# Side-chain variation in a nanobody directed at an SH3-like domain

The site on this target, a histone acetyltransferase Rv0428c-like SH3 domain-containing protein from Microbacteriaceae, posed a mixed chemical problem. Its strands and loops placed aliphatic side chains beside charged groups and exposed backbone, so a binder had to cover nonpolar surface without depriving polar atoms of hydrogen-bond partners.

Target sequence: MSSAAAAAARFVTEAAIGTRVVVRRTIEGGVTDAVGYLRACGPVDCVVETKRGLVTIVLAEIVAAKEVPPPPAPRAPRHPFAD

Starting nanobody (VHH): QVQLQESGGGLVQPGSSLRLSCAASGFTFDSSFMHWVRQAPGKGPEWVSIIDYARGRPNYATSVKGRFSISRDNPSKTLYLQMNSLRPEDSAVYYCARAVPGTLVIDYNNIGEAYRGQGTQVTVSS

A model of the two together, with the target as the first chain:
């Protein structure tokens, strides 16, 4: 296990429940990302709520993970802002 | 083979309480995240709650937090949902479900192949 993968698994196990995350894990033929809210974490797996549903991810299969900002707000009427 | 059987639903008035049970067999209950999911007529599935298997820590959908309480009894392989202060919008068929690593255990677009029982009807009506 690379040090980057070990750091990603540690991030997931230490993150607060409800943190919005992206978790990249190995699958047959490559990798896939789960983006959403961390709903549970056990000693060997975790659960992320994505917009499609809840997925359970084995910690040993994680190759990268980080906190991400919340999704963009629904489109609002146009009006100028400073930023 | 995996079996989940929900019970405890019924017809009640707003403000009432119900306790749902789910008898589980055919898998290692003690090492599985367990969920409650509900589906109202004409709507897709809605996740309600999860309980972890290591420390029994729960988490809830915003719509039920503070009113519902999930628990589990590992020796009897039974999952529970205590529902208090019931509202008409809580009316649904309630399912218990187990997690399968690497797959969607709850699919918001369809009633998927998640390992779930046949459900128990909860109807909250005056």
């Amino acid at each position: 296990m690379s040090s980057a993968a070990a750091a990603a698994a540690r991030f997931v196990t230490e993150a607060a429940i409800g943190t919005r995350v992206v978790v990249r894990r190995t699958i047959e033929g490559g990798v896939t990302d789960a983006v959403g809210y961390l709903r549970a974490c056990g000693p060997v797996d975790c659960v992320v709520e994505t917009k499609r549903g809840l997925v359970t991810i084995v910690l040993a299969e994680i190759v990268a993970a980080k906190e991400v900002p919340p999704p963009p707000a629904p489109r609002a009427p146009r009006h100028p802002f400073a930023d | 083979q995996v079996q989940l059987q929900e019970s405890g639903g019924g017809l009640v008035q707003p403000g009432s309480s119900l306790r749902l049970s789910c008898a589980a067999s055919g898998f290692t209950f003690d090492s599985s995240f367990m969920h409650w999911v509900r589906q109202a007529p004409g709507k897709g599935p809605e996740w309600v709650s999860i309980i972890d298997y290591a420390r029994g820590r729960p988490n809830y959908a915003t719509s039920v937090k503070g009113r519902f309480s999930i628990s589990r009894d590992n020796p009897s392989k039974t999952l529970y949902l205590q529902m208090n202060s019931l509202r008409p919008e809580d009316s649904a068929v309630y399912y218990c479900a187990r997690a399968v690593p690497g797959t969607l255990v709850i699919d918001y677009n369809n009633i998927g192949e998640a390992y779930r029982g046949q459900g128990t009807q909860v109807t909250v009506s005056s």

Every structure and binding outcome described here was computed, and none was measured. Residues are numbered sequentially along each chain, not by an antibody scheme. Each design placed one binder mutation in the incumbent, the best design up to that point.

## 1. p.His35Ile

The predicted outcome of p.His35Ile for target engagement was a large improvement, and this design became the incumbent. In CDR1, His35 had only grazed target Val47 and Leu54, whereas Ile35 rested against Leu54. A moderately sized aliphatic group probably suited this nonpolar patch.

Elsewhere, binder Trp47 gained a hydrogen bond to target Glu49, and binder Tyr53 and Thr103 bonded to the backbones of target Val44 and Thr56, respectively. Binder Phe33 and Pro101 lost their packing against Thr56.

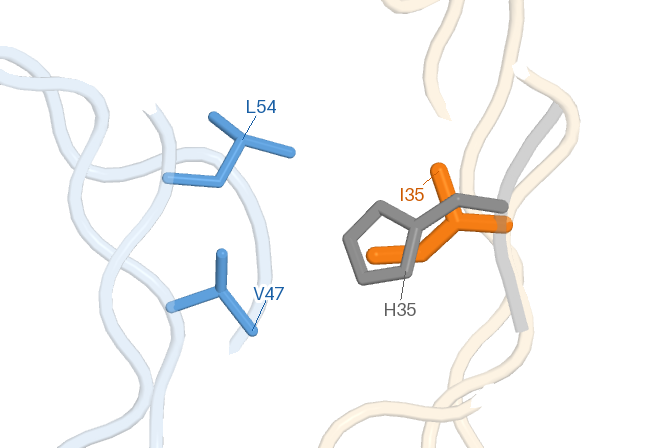
The p.His35Ile site, with the old side chain in gray, the new one in orange, and target Val47 and Leu54 in blue. Each close-up shows one of several predicted models, with close polar atoms joined by dashes; the description keeps to bonds found in a majority of the models.

## 2. p.Tyr108Asn

In CDR3, p.Tyr108Asn weakened predicted binding and was set aside. Tyr108 had hydrogen-bonded to target Glu49 and lain against Glu49, Lys51, Arg52 and Gly53. Asn108 kept only the backbone hydrogen bond with Arg52, and binder Leu104 also lost its contact with target Gly53. In this background, the ring apparently supplied coverage that nothing else replaced.

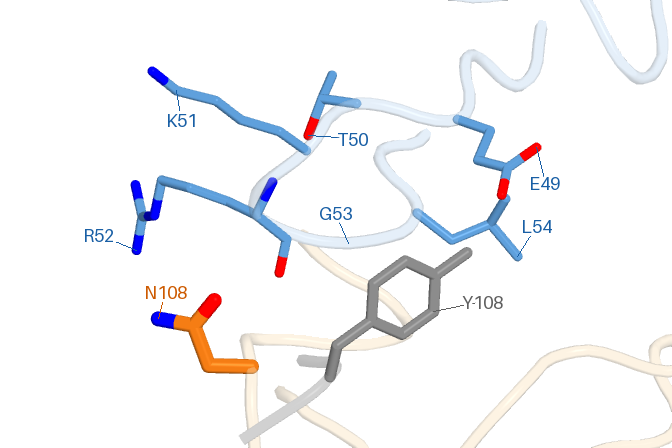
The p.Tyr108Asn site beside target residues Glu49 through Leu54.

## 3. p.Tyr53Ile

Judged against the incumbent, p.Tyr53Ile conferred greatly diminished binding in the prediction. Tyr53 in CDR2 had covered target Gly42, Pro43 and Asp45 while hydrogen-bonding to Asp45 and the Val44 backbone. Ile53 retained only the Pro43 contact, suggesting that this turn called for the reach and polar tip of tyrosine.

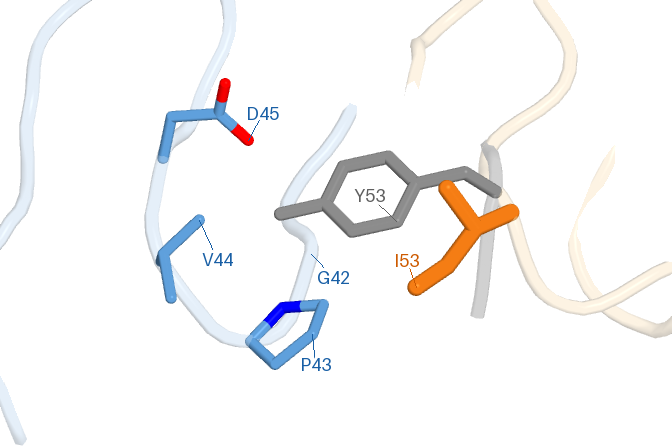
The p.Tyr53Ile site with target Gly42, Pro43, Val44 and Asp45.

## 4. p.Asp52Tyr

With p.Asp52Tyr, the binder was expected to be a far looser partner. Asp52 in CDR2 had scarcely reached target Cys41, while Tyr52 pressed against Cys41, Gly42 and Pro43. Binder Phe33 and Tyr53 both lost contact with target Gly42, and Tyr53 lost its bond to the Val44 backbone. The added ring seemed to gain contact at its neighbours' expense.

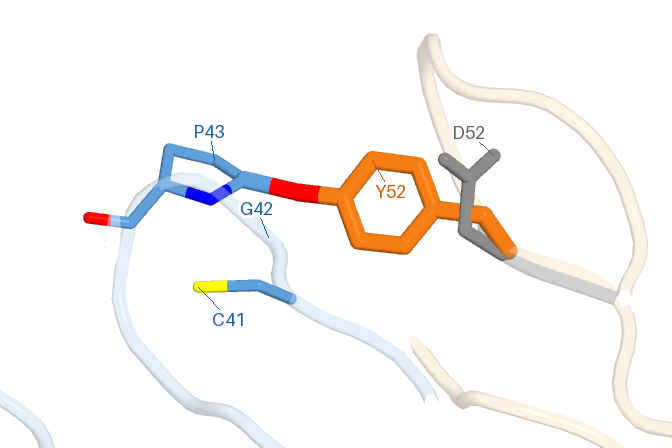
The p.Asp52Tyr site with target Cys41, Gly42 and Pro43, the old binder superposed on the new pose.

## 5. p.Ile50Val

The mutation p.Ile50Val left the modelled hold on the target looser. Ile50 in CDR2 had lightly touched target Arg39, Ala40 and Val47. The shorter Val50 settled against Arg39 and Ala40 but no longer reached Val47. These modest shifts did not clearly explain the loss.

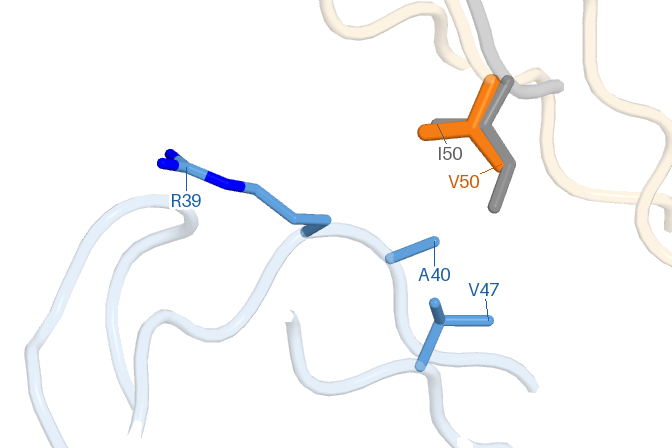
The p.Ile50Val site with target Arg39, Ala40 and Val47.

## 6. p.Ile35Thr

Against the incumbent, p.Ile35Thr was computed to be weaker. Thr35 only skimmed target Leu54, where isoleucine had made firm contact. Binder Ile50 and Val105 gained packing, but Phe33 and Tyr53 lost some, and Trp47 lost its hydrogen bond to target Glu49. Although also β-branched, threonine was probably too short and polar for this patch.

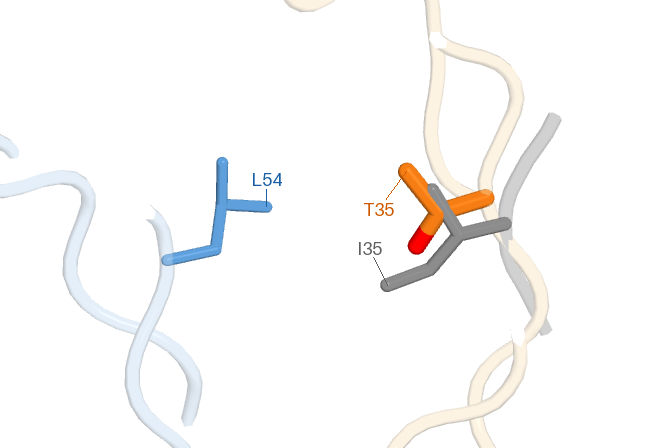
The p.Ile35Thr site with target Leu54.

## 7. p.Tyr108Glu

The computed result of p.Tyr108Glu was a loss of binding. Glu108 formed a salt bridge with target Arg52 but gave up tyrosine's packing and its hydrogen bonds to Glu49 and the Arg52 backbone. Binder Tyr53 also lost its bond to target Val44 and its packing against Asp45. The charge pair apparently could not compensate.

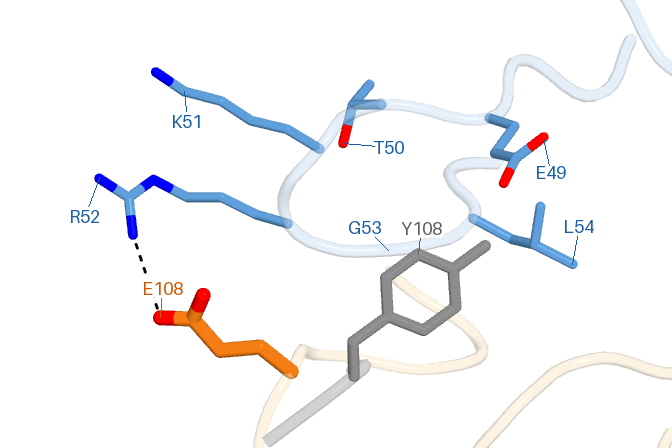
The p.Tyr108Glu site beside target residues Glu49 through Leu54.

## 8. p.Val100Asn

In CDR3, p.Val100Asn weakened modelled binding. Val100 had made marginal contact with target Thr56, and Asn100 hydrogen-bonded to that residue through its own backbone. The contacts offered no explanation for the decline.

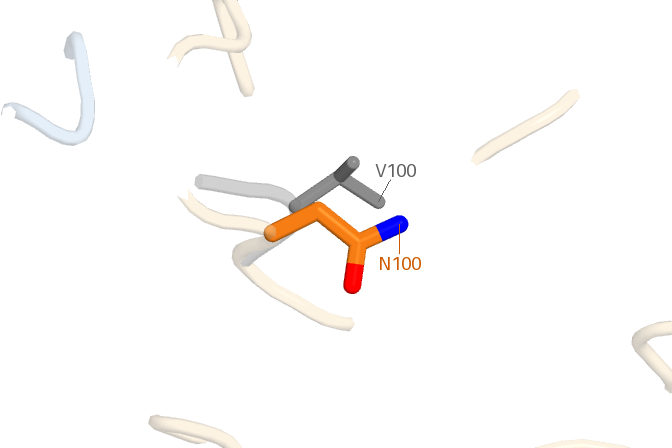
The p.Val100Asn site, with no target residue near enough to draw.

## 9. p.Gly102Ile

Relative to the incumbent, p.Gly102Ile conferred much poorer predicted binding. Gly102 in CDR3 had shared a backbone hydrogen bond with target Thr56. Ile102 made no stable contact, and neighbouring Thr103 lost its own bond to Thr56. Glycine may have allowed a loop conformation that a β-branched residue could not adopt.

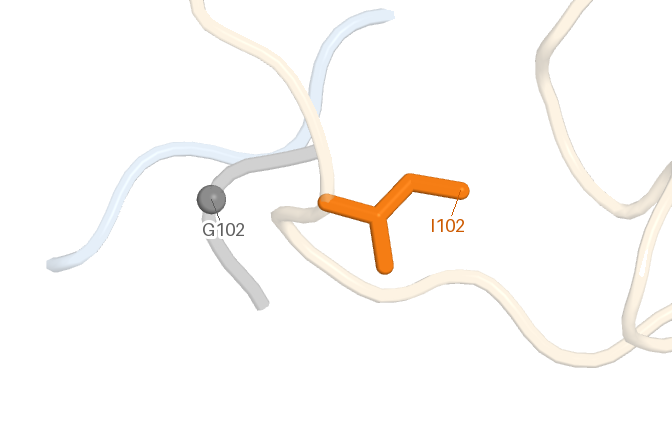
The p.Gly102Ile site, with the old binder superposed on the new pose and no target residue near enough to draw.

## 10. p.Asp52Trp

Introducing p.Asp52Trp made the binder a much looser partner in the model. Unlike the barely engaged aspartate, Trp52 lay against target Cys41 and Gly42 and hydrogen-bonded to the Cys41 backbone. However, binder Phe33 lost contact with target Gly42 and Cys46, and binder Tyr53 with Gly42. Both aromatic replacements at position 52 thus appeared to crowd the rings already at this turn.

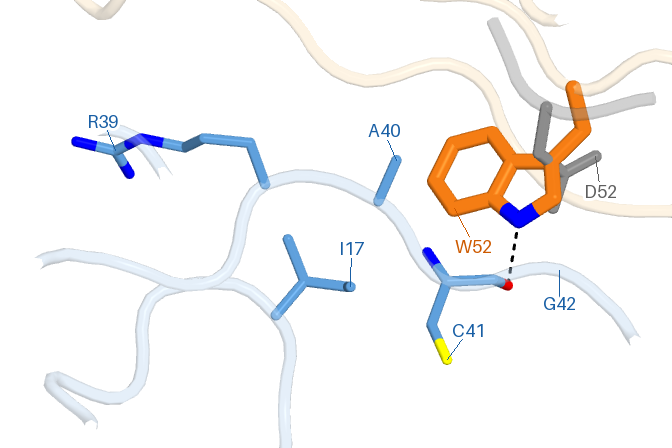
The p.Asp52Trp site with target Ile17 and Arg39 through Gly42.

## 11. p.Leu104Tyr

The mutation p.Leu104Tyr left the predicted hold tighter, making p.His35Ile + p.Leu104Tyr the incumbent. Leu104 in CDR3 had touched only target Gly53, whereas Tyr104 spread across Arg52, Gly53, Leu54 and Val55. Its broad face probably matched this stretch better.

Binder Ile50 and Val105 gained packing against target Leu54, as did binder Asp107 against Arg52. In exchange, binder Ile35 and Tyr108 eased away from target Leu54 and Glu49, respectively, and binder Tyr53 lost its bond to Val44.

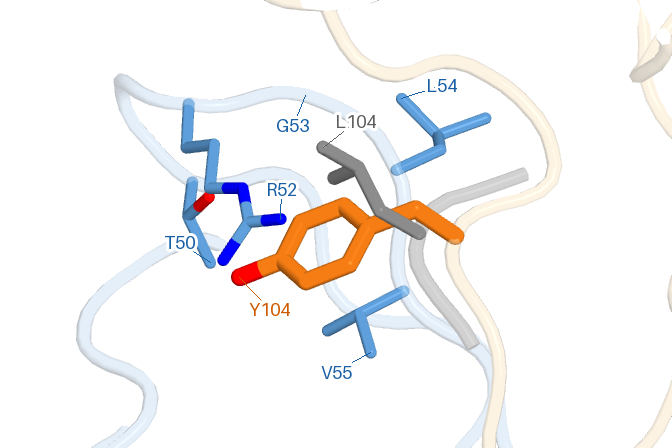
The p.Leu104Tyr site with target Thr50 and Arg52 through Val55.

## 12. p.Thr103Lys

Compared with the incumbent, p.Thr103Lys was about equivalent in predicted binding and was not retained. Both threonine and lysine made the backbone hydrogen bond with target Thr56, suggesting that this CDR3 position contributed chiefly through its main chain.

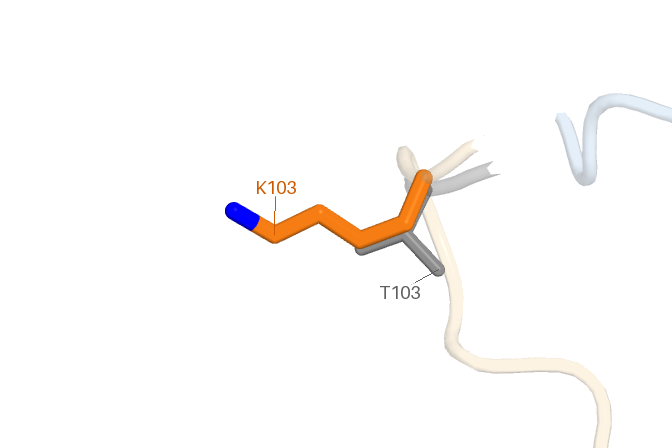
The p.Thr103Lys site, with no target residue near enough to draw.

## 13. p.Asp107Gln

For target engagement, the modelled outcome of p.Asp107Gln was a loss. Asp107 in CDR3 had nestled against target Arg52 in a salt bridge. Neutral Gln107 hardly reached that arginine, and binder Tyr108 lost contact with target Gly53. Removal of the complementary charge was the likely cause.

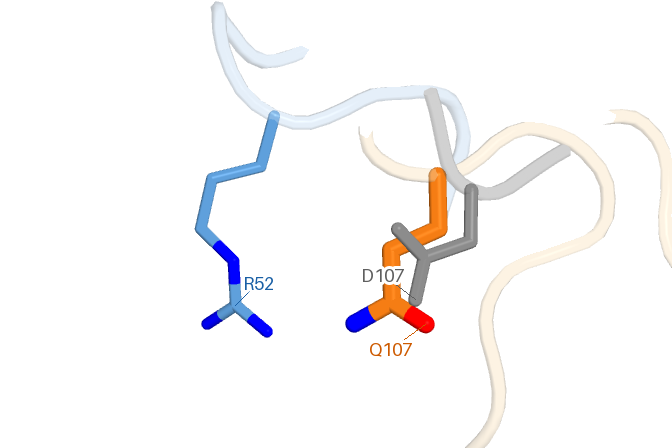
The p.Asp107Gln site with target Arg52.

## 14. p.Asn59Trp

In CDR2, p.Asn59Trp reduced computed binding. Asn59 had hydrogen-bonded to the backbone of target Arg39, while Trp59 instead leaned on Ile17 and Ala40. Binder Ile50 shifted its contact from target Leu54 to Ala40, and binder Trp47 lost packing against Glu49. The new nonpolar contact seemed a poor trade for a well-placed amide.

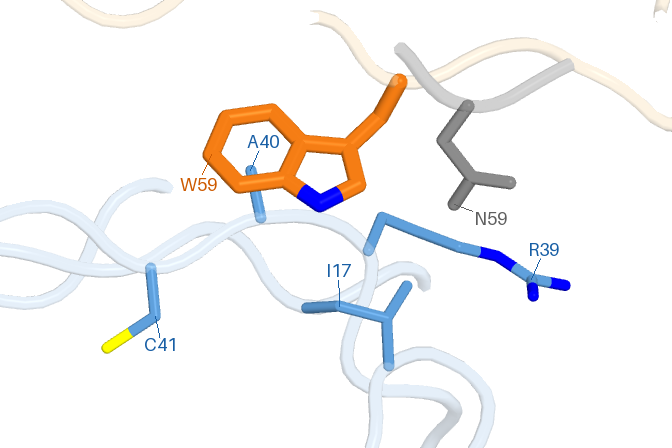
The p.Asn59Trp site with target Ile17, Arg39, Ala40 and Cys41.

## 15. p.Val105Trp

Carrying p.Val105Trp, the binder was predicted to be a looser partner. Trp105 in CDR3 preserved valine's packing and backbone bond with target Leu54, and added contact with Val47 and a hydrogen bond to Thr56. Nearby, binder Ile50 exchanged target Leu54 for Ala40 and Val47, and binder Asp107 lost packing against Arg52. Crowding was possible, but the contacts alone did not account for the result.

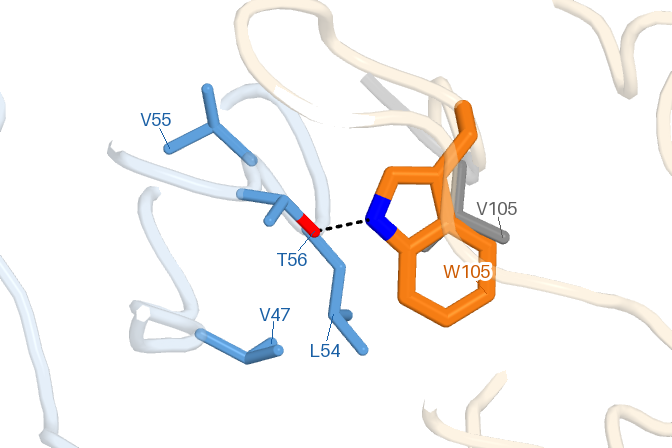
The p.Val105Trp site with target Val47, Leu54, Val55 and Thr56.

## 16. p.Arg57Gln

The mutation p.Arg57Gln left the computed hold about as it was, and the incumbent stood. Arg57 in CDR2 had merely brushed target Cys41, and Gln57 made no persistent contact. The arginine therefore appeared to contribute little.

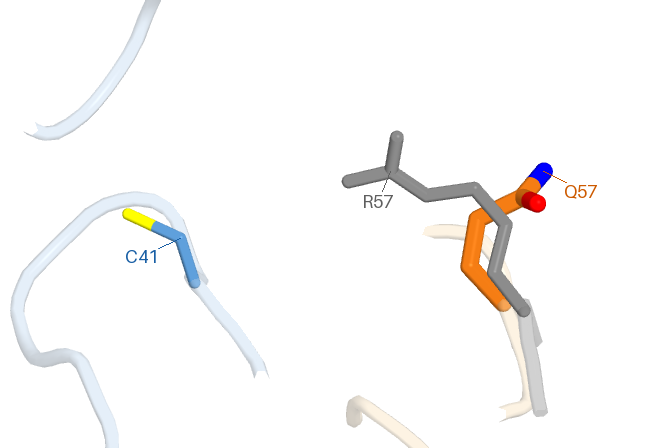
The p.Arg57Gln site with target Cys41.

## 17. p.Tyr108Asn

Against the incumbent that now carried Tyr104, p.Tyr108Asn was predicted to be stronger, and it was carried forward. Asn108 kept the backbone bond with target Arg52 while giving up the ring's contacts with Arg52 and Gly53. Binder Ile35 regained target Leu54 and binder Ile106 gained Gly53, although binder Ile50 and Asp107 lost packing.

The same mutation had been unfavorable in design 2. Here Tyr104 already covered target Arg52 and Gly53, and Tyr108 no longer engaged target Glu49. The ring at 108 may therefore have become redundant, its removal letting nearby residues settle.

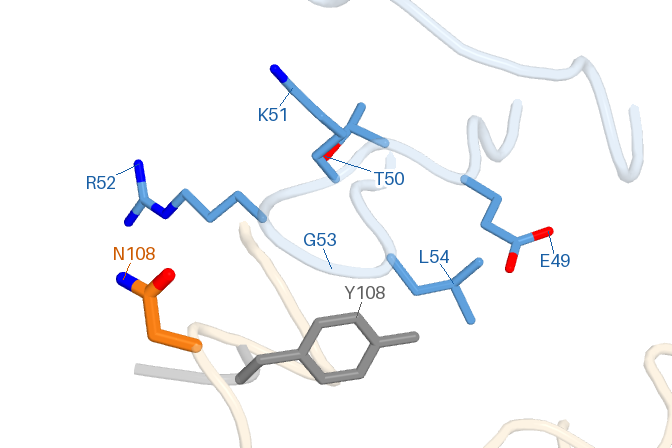
The p.Tyr108Asn site with target residues Glu49 through Leu54.

## 18. p.Ile35Tyr

The expected effect of p.Ile35Tyr on binding was a loss. Tyr35 still met target Leu54, but binder Val105 and Ile106 ceased to pack against that leucine. A new bond from binder Arg57 to the target Cys41 backbone did not make up the difference. The larger ring probably competed with CDR3 for room.

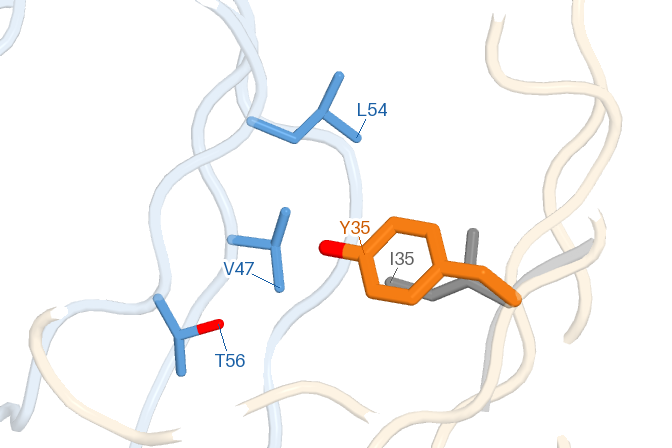
The p.Ile35Tyr site with target Val47, Leu54 and Thr56.

## 19. p.Tyr104Asn

Set against the incumbent, p.Tyr104Asn conferred sharply diminished predicted binding. Tyr104 had spanned target Arg52 through Val55, whereas Asn104 reached only Val55, and binder Val105 lost its packing against Leu54. Together with the leucine comparison, this suggested that position 104 depended on broad surface coverage.

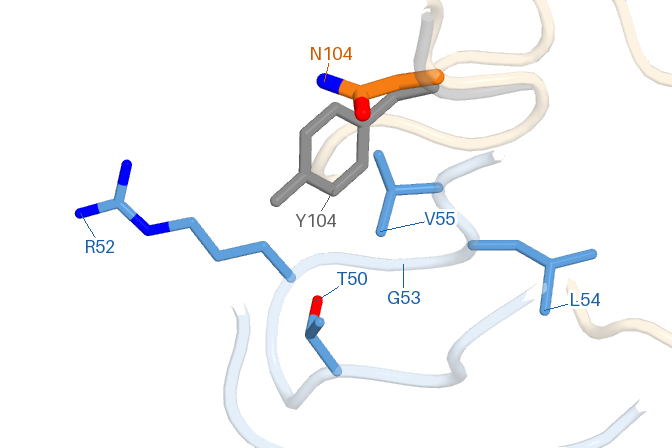
The p.Tyr104Asn site with target Thr50 and Arg52 through Val55.

## The best design and the target's preferences

The best design overall was design 17, p.His35Ile + p.Leu104Tyr + p.Tyr108Asn. It was predicted to bind far better than the starting nanobody, and its interface was modelled with confidence.

Final sequence: QVQLQESGGGLVQPGSSLRLSCAASGFTFDSSFMIWVRQAPGKGPEWVSIIDYARGRPNYATSVKGRFSISRDNPSKTLYLQMNSLRPEDSAVYYCARAVPGTYVIDNNNIGEAYRGQGTQVTVSS

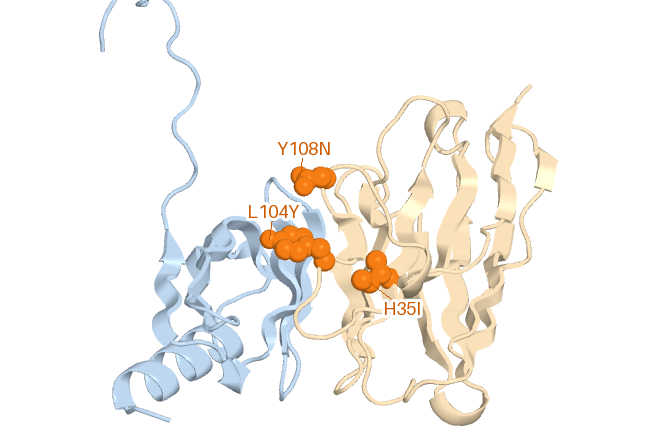
The whole final complex, with the target in pale blue, the binder in pale orange, and side chains that differ from the start as orange spheres.

The predictions favored a CDR3 whose backbone paired with the target's: binder residues 102 and 103 with Thr56, 105 and 106 with Leu54, and 108 with Arg52. Along this segment they preferred glycine at 102, a broad aromatic at 104, compact valine at 105 and an acid at 107 facing Arg52. At 108, tyrosine was preferred alongside Leu104, but asparagine alongside Tyr104.

Outside CDR3, they favored a medium aliphatic side chain at binder position 35 against target Leu54, tyrosine at 53 against target Pro43 and Asp45, and asparagine at 59 bonded to the target Arg39 backbone. Binder Phe33 and Trp47 made extensive contacts but were never varied, while positions 57 and 103 each tolerated the one replacement tried.

The predictions argued against aromatic bulk at binder positions 35, 52, 59 and 105, even where it added contacts. They also disfavored shortening Ile50, placing asparagine at 100 or 104, neutralizing Asp107 and putting a branched side chain at 102. Overall, they favored side chains that covered the target's surface while leaving the backbone pairing and neighbouring residues room to fit.